Talk notes: mutations in a small helical binder for a DUF3368 domain protein

The target is a DUF3368 domain-containing protein from an unclassified member of the Betaproteobacteria, and the sequence used may be one domain of it.

Target sequence: MAREVVLADASPLIALARVGGLPWLRKLYKSISITEEVRGEATRARELPGAAAIAAAIKQGWIRVLRQEWSEPPLPLLDTGEASSLRAAIALGPGTLVLLDDLQARREAQRLGIAMTGTAGIIVEARRAGLIPAAGPVFARLAEEGFHLGDDLLQAILAELGEK

Starting binder sequence: SEEEEEKLEQALEAFGKQIGKRLMKDAPKIVENYKKTGTISKKDYNRLLLVDYFFGPYIKDPELLKELKEIIEKNR

Backbone model:
């Protein structure tokens, strides 16, 4: 069955915005939600690439900012955006998918049974949906923007896509 | 359970259902072979990296997940 809510942490939003990938999120999911903590983080530096695109997507209404906030459970190892996203996922229920890149945040989501993907997963899905002709160039642009995936994982992804 | 199947389906959609199902089916076999031989091919190492990254939250066997992560660390 289709997921009911897609939440995003700031890191994957920023990464995708910098490579022109917000339209991929819109096409794949129609709408996504973020917490107020994530909104503040993702739009804080307006002069940086990506922040303006995220702010525009919020103004257009397809990135929705959740009004409700949750304080449980305590997640002391995570930053505020990540913690708020996982708390929201728990509160919104098992049909929720969270976009997370940080390794520690992904480990916490795993422990809590929260469904997740990340920037790499979105790029792979965009490639398989035909939204981009190849994933390799997008990963190269991400590396130029300072978003590194790790050489082994990148090579594993490209091999499974048949892009070497 | 239906809830667990739905979460796995969402992860499989993120990576391509056919590829994801093959990876999830093969991961225990790769781990078992490593335990028997002490070695892992580059191809199988890469497949464990994909399983860990995309499907780790959906592995219900905690010993399999622990062993998979240990193999990755030892052969990095």
């Amino acid at each position: 069955m289709a997921r009911e809510v897609v939440l995003a942490d700031a890191s994957p939003l920023i990464a995708l915005a910098r490579v022109g990938g917000l339209p991929w999120l819109r096409k794949l999911y129609k709408s996504i939600s973020i917490t107020e903590e994530v909104r503040g983080e993702a739009t804080r530096a307006r002069e940086l690439p990506g922040a303006a695109a995220i702010a525009a997507a919020i103004k257009q209404g397809w990135i929705r900012v959740l009004r409700q906030e949750w304080s449980e459970p305590p997640l002391p190892l995570l930053d505020t955006g990540e913690a708020s996203s996982l708390r929201a996922a728990i509160a919104l229920g098992p049909g929720t998918l969270v976009l997370l890149d940080d390794l520690q945040a992904r480990r916490e989501a795993q422990r809590l049974g929260i469904a997740m993907t990340g920037t790499a997963g979105i790029i792979v899905e965009a490639r398989r949906a035909g939204l981009i002709p190849a994933a390799g160039p997008v990963f190269a642009r991400l590396a130029e923007e300072g978003f590194h995936l790790g050489d082994d994982l990148l090579q594993a992804i490209l091999a499974e896509l048949g892009e070497k | 359970s239906e809830e667990e199947e739905e979460k796995l389906e969402q992860a499989l959609e993120a990576f391509g259902k056919q590829i994801g199902k093959r990876l999830m089916k093969d991961a225990p076999k790769i781990v078992e072979n490593y335990k028997k031989t002490g070695t892992i091919s580059k191809k199988d190492y890469n497949r464990l990296l994909l399983v860990d990254y995309f499907f780790g939250p959906y592995i219900k066997d905690p010993e399999l997940l622990k062993e998979l992560k240990e193999i990755i660390e030892k052969n990095r």

Everything described here, structures and effects alike, was computed by a structure prediction model rather than measured, and may not hold for real binding.

The first candidate carried L49Y, in helix 3 of the binder. Benchmarked against the starting design, our first parent, it was predicted to bind worse, so the parent stayed. L49 had rested against D152 and L153 on a target helix. The model could not place Y49 reliably, so its new contacts can't be read. Tyrosine is much bulkier than leucine, and it may simply have been too large for this spot.

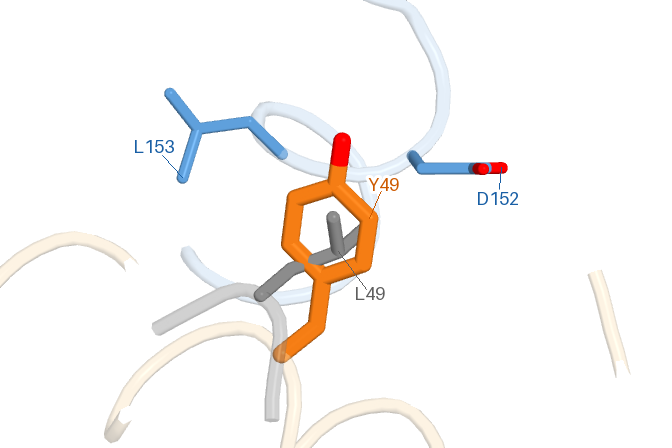
Close-up of L49Y near target residues D152 and L153, with the old side chain gray, the new one orange and the target's residues blue. Only one of the repeated predictions is pictured each time, with dashes for its possible hydrogen bonds; the text counts only contacts that most of the models share.

The next candidate was Q10D, in helix 1. Predicted affinity for the target was about unchanged, and the parent was kept. Q10 had lain against R3, in a loop near the start of the target. D10 had no reliable placement. Aspartate is shorter than glutamine and carries a negative charge, which could in principle attract an arginine, but the prediction showed no clear gain or loss. The original contact with R3 probably contributed little.

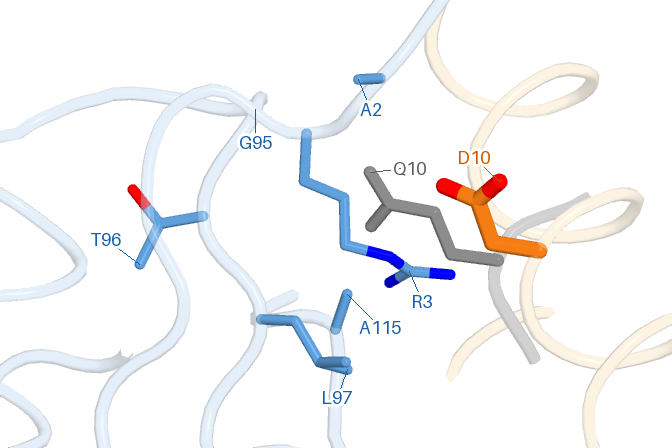
Close-up of Q10D, with target residues including R3, G95 and L97.

Then came Y53M, back in helix 3. Against the target, this made for a worse binder by prediction, and the parent stood. Y53 had packed against R106, A120 and L153, while its backbone hydrogen-bonded to R106. M53 could not be placed with confidence. Methionine is oily and flexible but has no aromatic ring, and losing that ring is a likely reason for the drop.

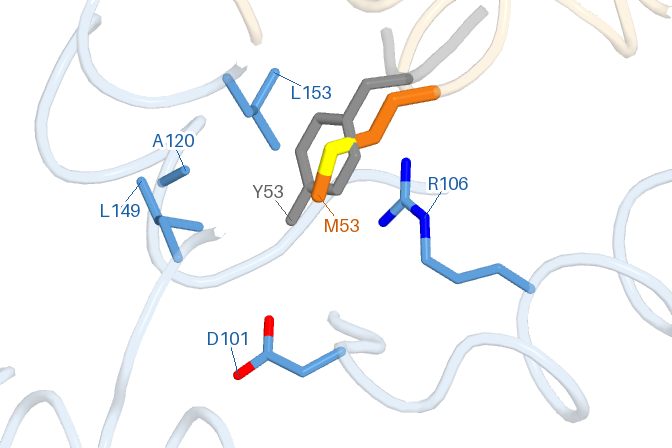
Close-up of Y53M, with target residues including R106, A120 and L153.

The following candidate joined two helix 1 mutations, K7L/A14T. With both installed, the binder was predicted to prove far superior, and it became the new parent. K7 had touched P94 and A115, and its side chain had hydrogen-bonded to the backbone of G113. L7 gave up that bond and P94 but stayed against A115. A14 had only grazed the target, whereas T14 packed on V124. An oily leucine plausibly suits A115 better than a charged lysine does, though the two mutations were never separated.

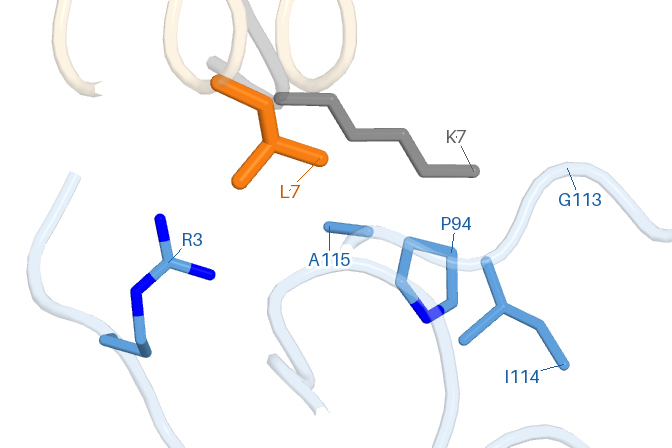
Close-up of K7L, with target residues including P94, G113 and A115.

On that parent, a candidate combined Q10A/T14V/I19K/G56A. The model's output was roughly unaltered binding, so the parent was retained. A10 lost the hydrogen bond that Q10 had made to R3. V14 held V124 and added E125. K19, in helix 2, still packed on E160 and gained a side-chain hydrogen bond to that residue's backbone. Position 56, in a loop, merely brushed Q110 before and after. Elsewhere, F15 picked up L161, while Y45 lost its hydrogen bond to D152, F54 lost A120 and Y58 lost its bond to the backbone of M116. Gains and losses may have cancelled out.

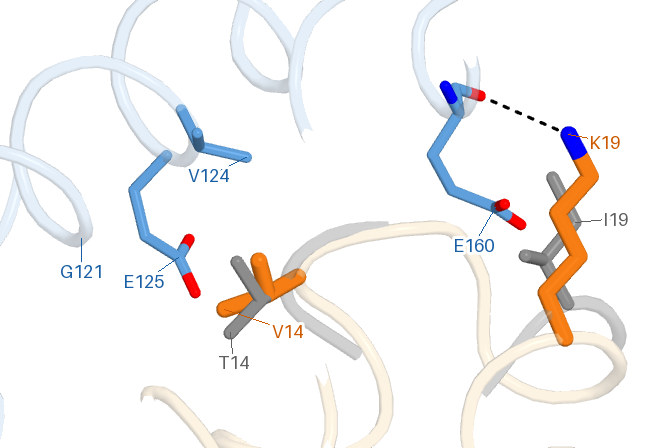
Close-up of T14V and I19K, with target residues G121, V124, E125 and E160.

L7F/G16I followed, one mutation in helix 1 and one in the loop after it. Benchmarked against the parent, this candidate was predicted to bind far worse, and it was dropped. The whole binder shifted on the target. F7 lost the steady contact that L7 had made with A115, T14 came away from V124, and F15 swapped its backbone hydrogen bond to R128 for packing against that residue. G16 had barely met R128, and I16 did little more at E125. Both new side chains are larger than the old ones, and that added bulk may have forced the shift, but the pair can't be untangled.

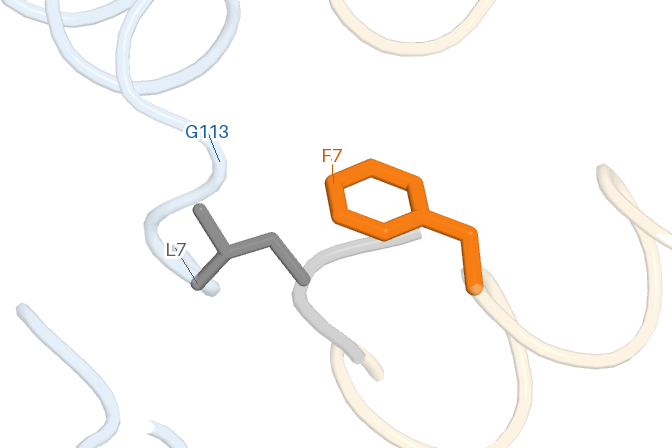
Close-up of L7F near target residue G113, with the old binder laid onto the new pose.

Next was Y53I/P57E. Predicted affinity was greatly reduced, and the parent remained. Y53 had contacted R106 and L153, and P57, in the loop after helix 3, had rested on M116. Neither replacement was placed reliably. Isoleucine lacks the aromatic ring and glutamate brings a charge toward an oily methionine, so either could have hurt.

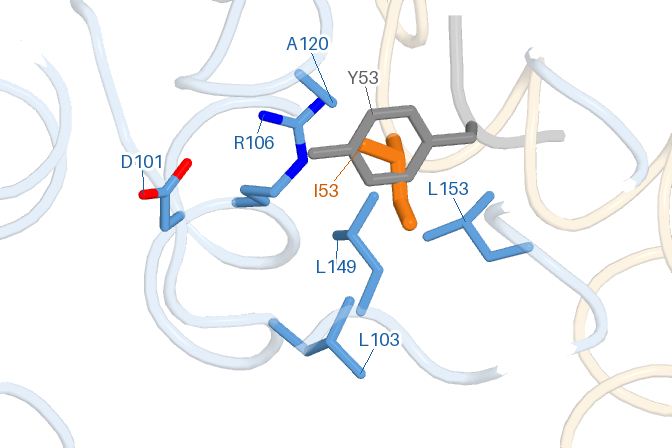
Close-up of Y53I, with target residues including R106, A120 and L153.

A candidate with P57S/L65H came after that. Against the target, it made for a binder predicted to be about as good as the parent, which was kept. S57 moved from M116 to Q110, a polar neighbor for a polar side chain. Position 65, in helix 4, had no steady contact either way. Y58 lost both A115 and its bond to the backbone of M116, yet the prediction held level, and the contacts don't explain why.

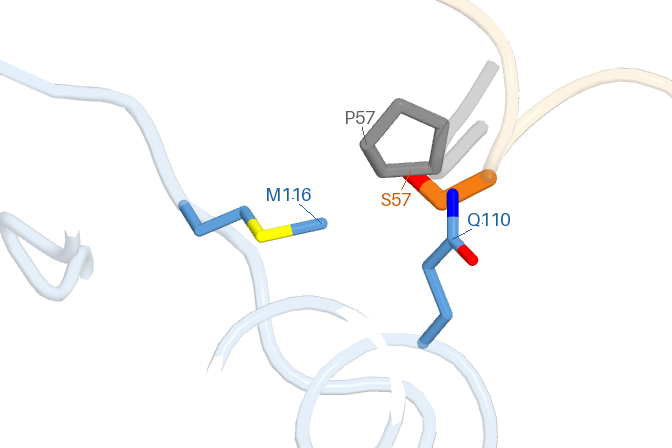
Close-up of P57S, with target residues Q110 and M116.

F15L/Y53R was next. With these installed, the binder was predicted to prove far inferior, and the parent stayed. F15, in helix 1, had packed on V124 and E160, with a backbone hydrogen bond to R128. Y53 had met R106 and L153. Neither new residue was placed with confidence. Both mutations removed an aromatic ring, and R53 also brought a positive charge close to R106, which may have added repulsion.

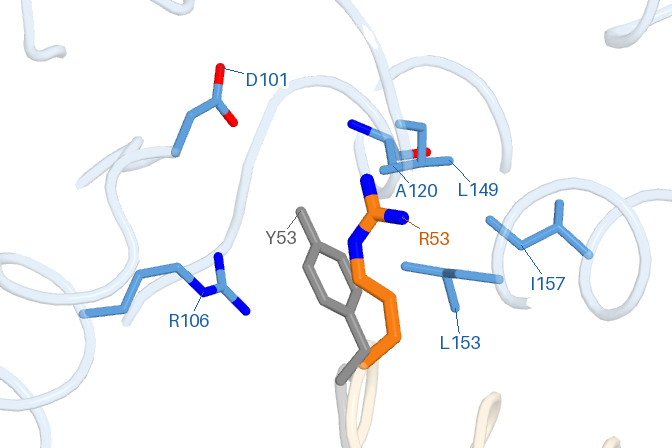
Close-up of Y53R, with the variant laid onto the earlier design's pose and target residues including R106 and L153.

The candidate after it changed four residues, Y45Q/L50M/Y53F/Y58W. The model's output was strongly impaired binding, and the parent was retained. Y45 had hydrogen-bonded to D152, L50 had packed on A156, I157 and E160, Y53 had met R106 and L153, and Y58 had touched A115 and bonded to the backbone of M116. None of the four replacements was reliably placed, so the contacts can't say which one did the damage.

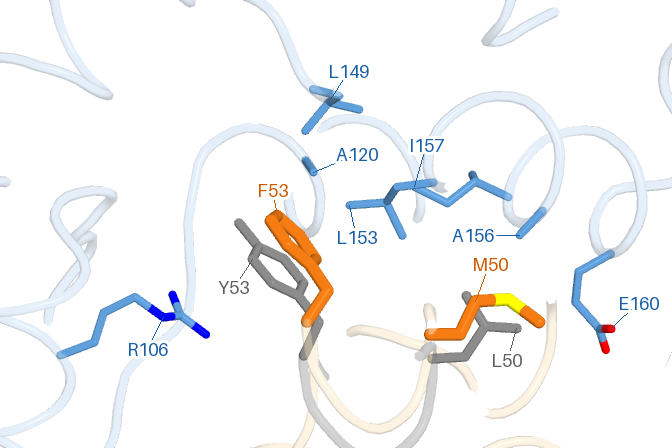
Close-up of L50M and Y53F, with target residues including R106, L153, A156 and I157.

F15V/L49K/Y58L/L65V was tried next. Benchmarked against the parent, it was predicted to bind far worse, and nothing was carried forward. F15 had covered V124 and E160, L49 had sat on D152 and L153, and Y58 had reached A115 and M116. Position 65 had no steady contact to lose. All four new side chains lacked a confident placement. The smaller V15 would fill less space than phenylalanine, but the other mutations may share the blame.

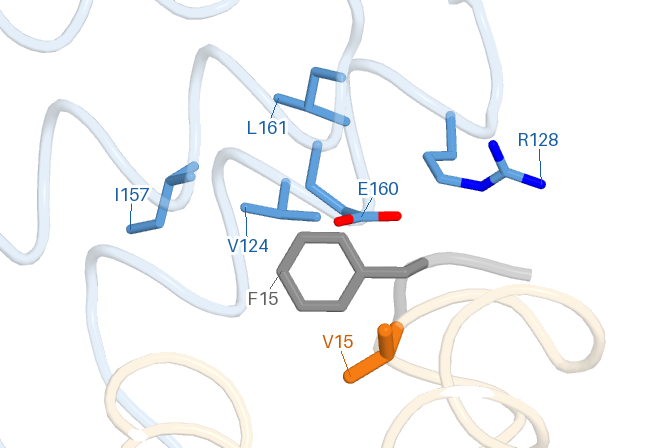
Close-up of F15V, with the variant laid onto the earlier design's pose and target residues including V124, R128 and E160.

Another candidate brought together E3S/I19T/Y45F/L49V. Its predicted affinity for the target was improved, and it became the new parent. S3, in the loop at the start of the binder, stayed on P94 and added a side-chain hydrogen bond to the backbone of G95. T19 kept E160. F45 gave up the hydrogen bond to D152 but still packed on it, and R76 at the binder's far end formed a salt bridge with D152. V49 held D152 and L153 and also reached A156. The new polar contacts at G95 and D152 may have helped, though no single mutation can be credited.

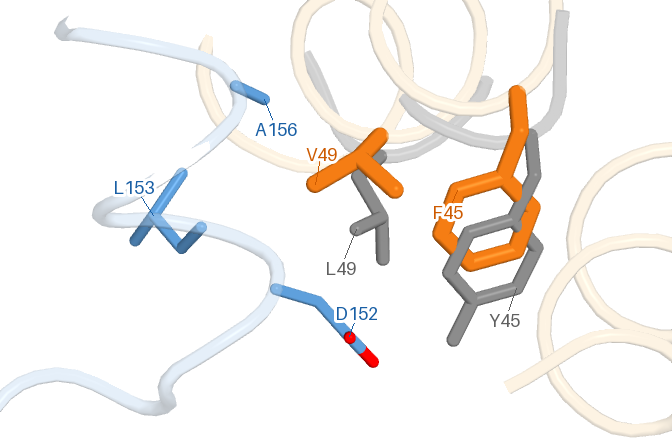
Close-up of L49V and Y45F, with target residues D152, L153 and A156.

From this parent came Q10M/F15V. Against the target, it was predicted to make a far worse binder, and the parent stayed. M10 left R3 for the oily L97. V15 kept the backbone hydrogen bond to R128 but lost V124 and E160, while T14 gained G121. The packing lost with the phenylalanine ring is the likelier cause, though the mutations came together.

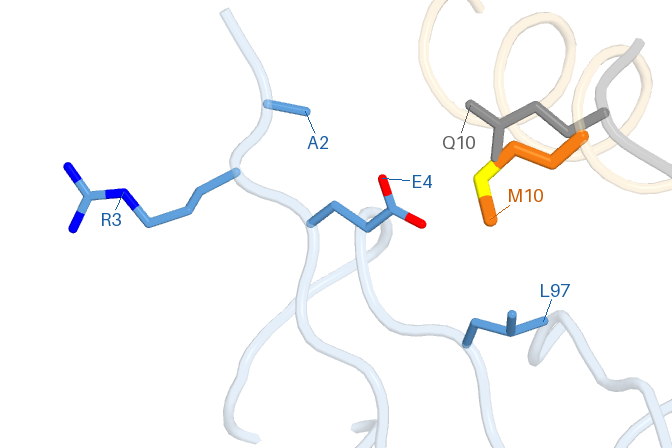
Close-up of Q10M, with target residues including R3 and L97.

S3E/T14Y was next. With this pair installed, the binder was predicted to prove far inferior, and it was set aside. E3 lost the bond to G95 and only grazed P94. Y14 kept E125 but not V124, and F15 also lost V124. F54 gained V124 and the backbone of G56 bonded to Q110, but Y58 lost its bond to M116. Tyrosine is far larger than threonine and may have crowded the area around V124.

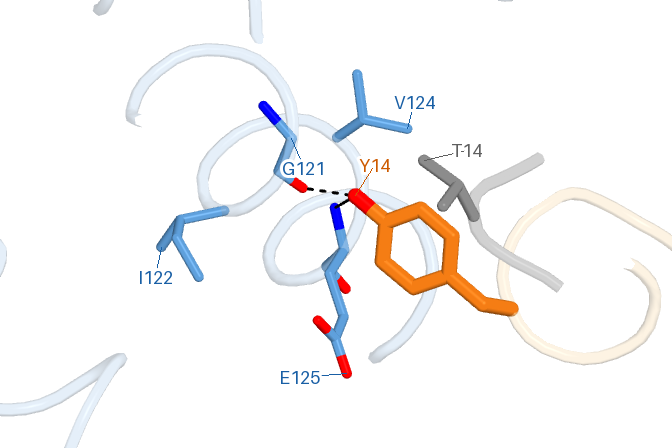
Close-up of T14Y, with target residues including G121, V124 and E125.

The candidate after that carried F54I alone, in helix 3. The model's output was strongly impaired binding, and the parent stood. F54 had packed on A120, G121 and I157, whereas I54 had no reliable placement. Isoleucine is oily too, so what was missed was probably the larger, flat aromatic ring.

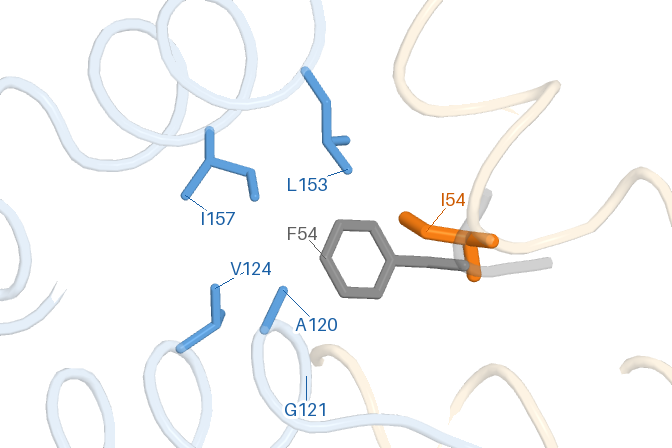
Close-up of F54I, with target residues including A120, G121 and I157.

L7G/Q10Y/Y58L/L65T came next. Benchmarked against the parent, it was predicted to bind worse, and the parent was kept. G7 lost A115, though its backbone bonded to R3. Y10 packed on R3 and L97 and hydrogen-bonded to Y29 and E125. L58 lost the steady contacts of Y58 with A115 and M116, and position 65 only skimmed Q110 throughout. Even the new contacts at Y10 did not make up for the rest, perhaps because glycine has no side chain to cover A115.

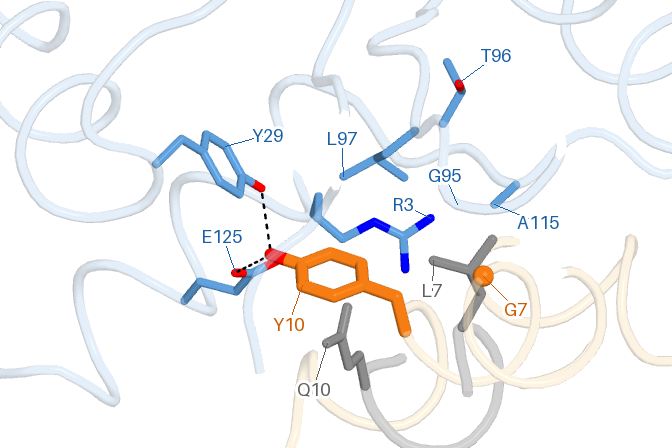
Close-up of Q10Y and L7G, with target residues including R3, Y29, L97, A115 and E125.

Then came P62K, in helix 4. Predicted affinity was improved, and this candidate became the new parent. Neither P62 nor K62 touched the target steadily. The visible change was at the start of the binder, where E2 formed a salt bridge with R3, packed on P94 and bonded through its side chain to the backbone of G95. Y58 lost its bond to M116. Opposite charges at E2 and R3 may account for the gain, but the contacts don't show how a change at position 62 led to it.

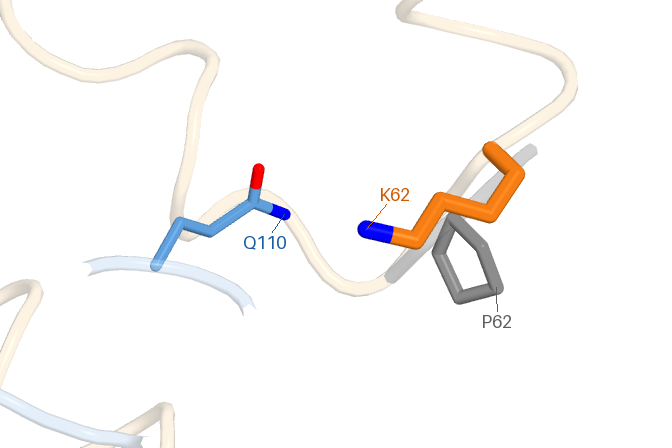
Close-up of P62K near target residue Q110.

That design was the overall best, predicted to bind far better than the starting one. It carried E3S, K7L, A14T, I19T, Y45F, L49V and P62K.

Final binder sequence: SESEEELLEQALETFGKQTGKRLMKDAPKIVENYKKTGTISKKDFNRLVLVDYFFGPYIKDKELLKELKEIIEKNR

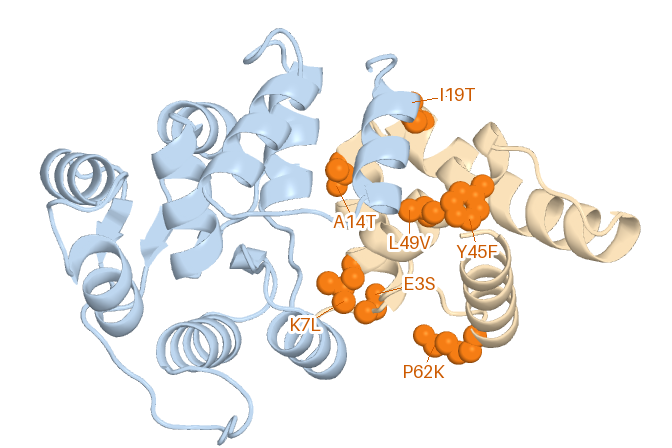
The whole final complex, with the target pale blue, the binder pale orange and the side chains that differ from the start shown as orange spheres.

So what does this target want from a binder? The predictions favor large aromatic side chains at 53 and 54, facing the target's helices around R106, A120, L153 and I157. F54I and Y53M each lowered the prediction alone. F15, over V124 and E160, looks just as important, since every candidate that shrank it fell far behind, though always with other mutations present.

Position 49, beside D152 and L153, favored a modest oily side chain. Tyrosine lost there alone, lysine lost in company, and valine came in with a gain. Leucine at 7 looks suited to A115, where phenylalanine and glycine both appeared in losing combinations. Position 14 seems to want something small or medium, such as threonine or valine, near V124. L50 and Y58 are best left alone, though neither was tested by itself.

Charge and polarity seem to help at the edges, with E2 facing R3, S3 near G95 and R76 facing D152. Position 10 tolerated aspartate, and alanine in company, so its contact with R3 looks dispensable. At 57, serine was tolerated in company, while glutamate appeared in a large loss. The predictions advise against trimming the aromatic residues, against bulk at 49 and probably at 7 and 14, and against judging a mutation only by what it touches, as P62K showed.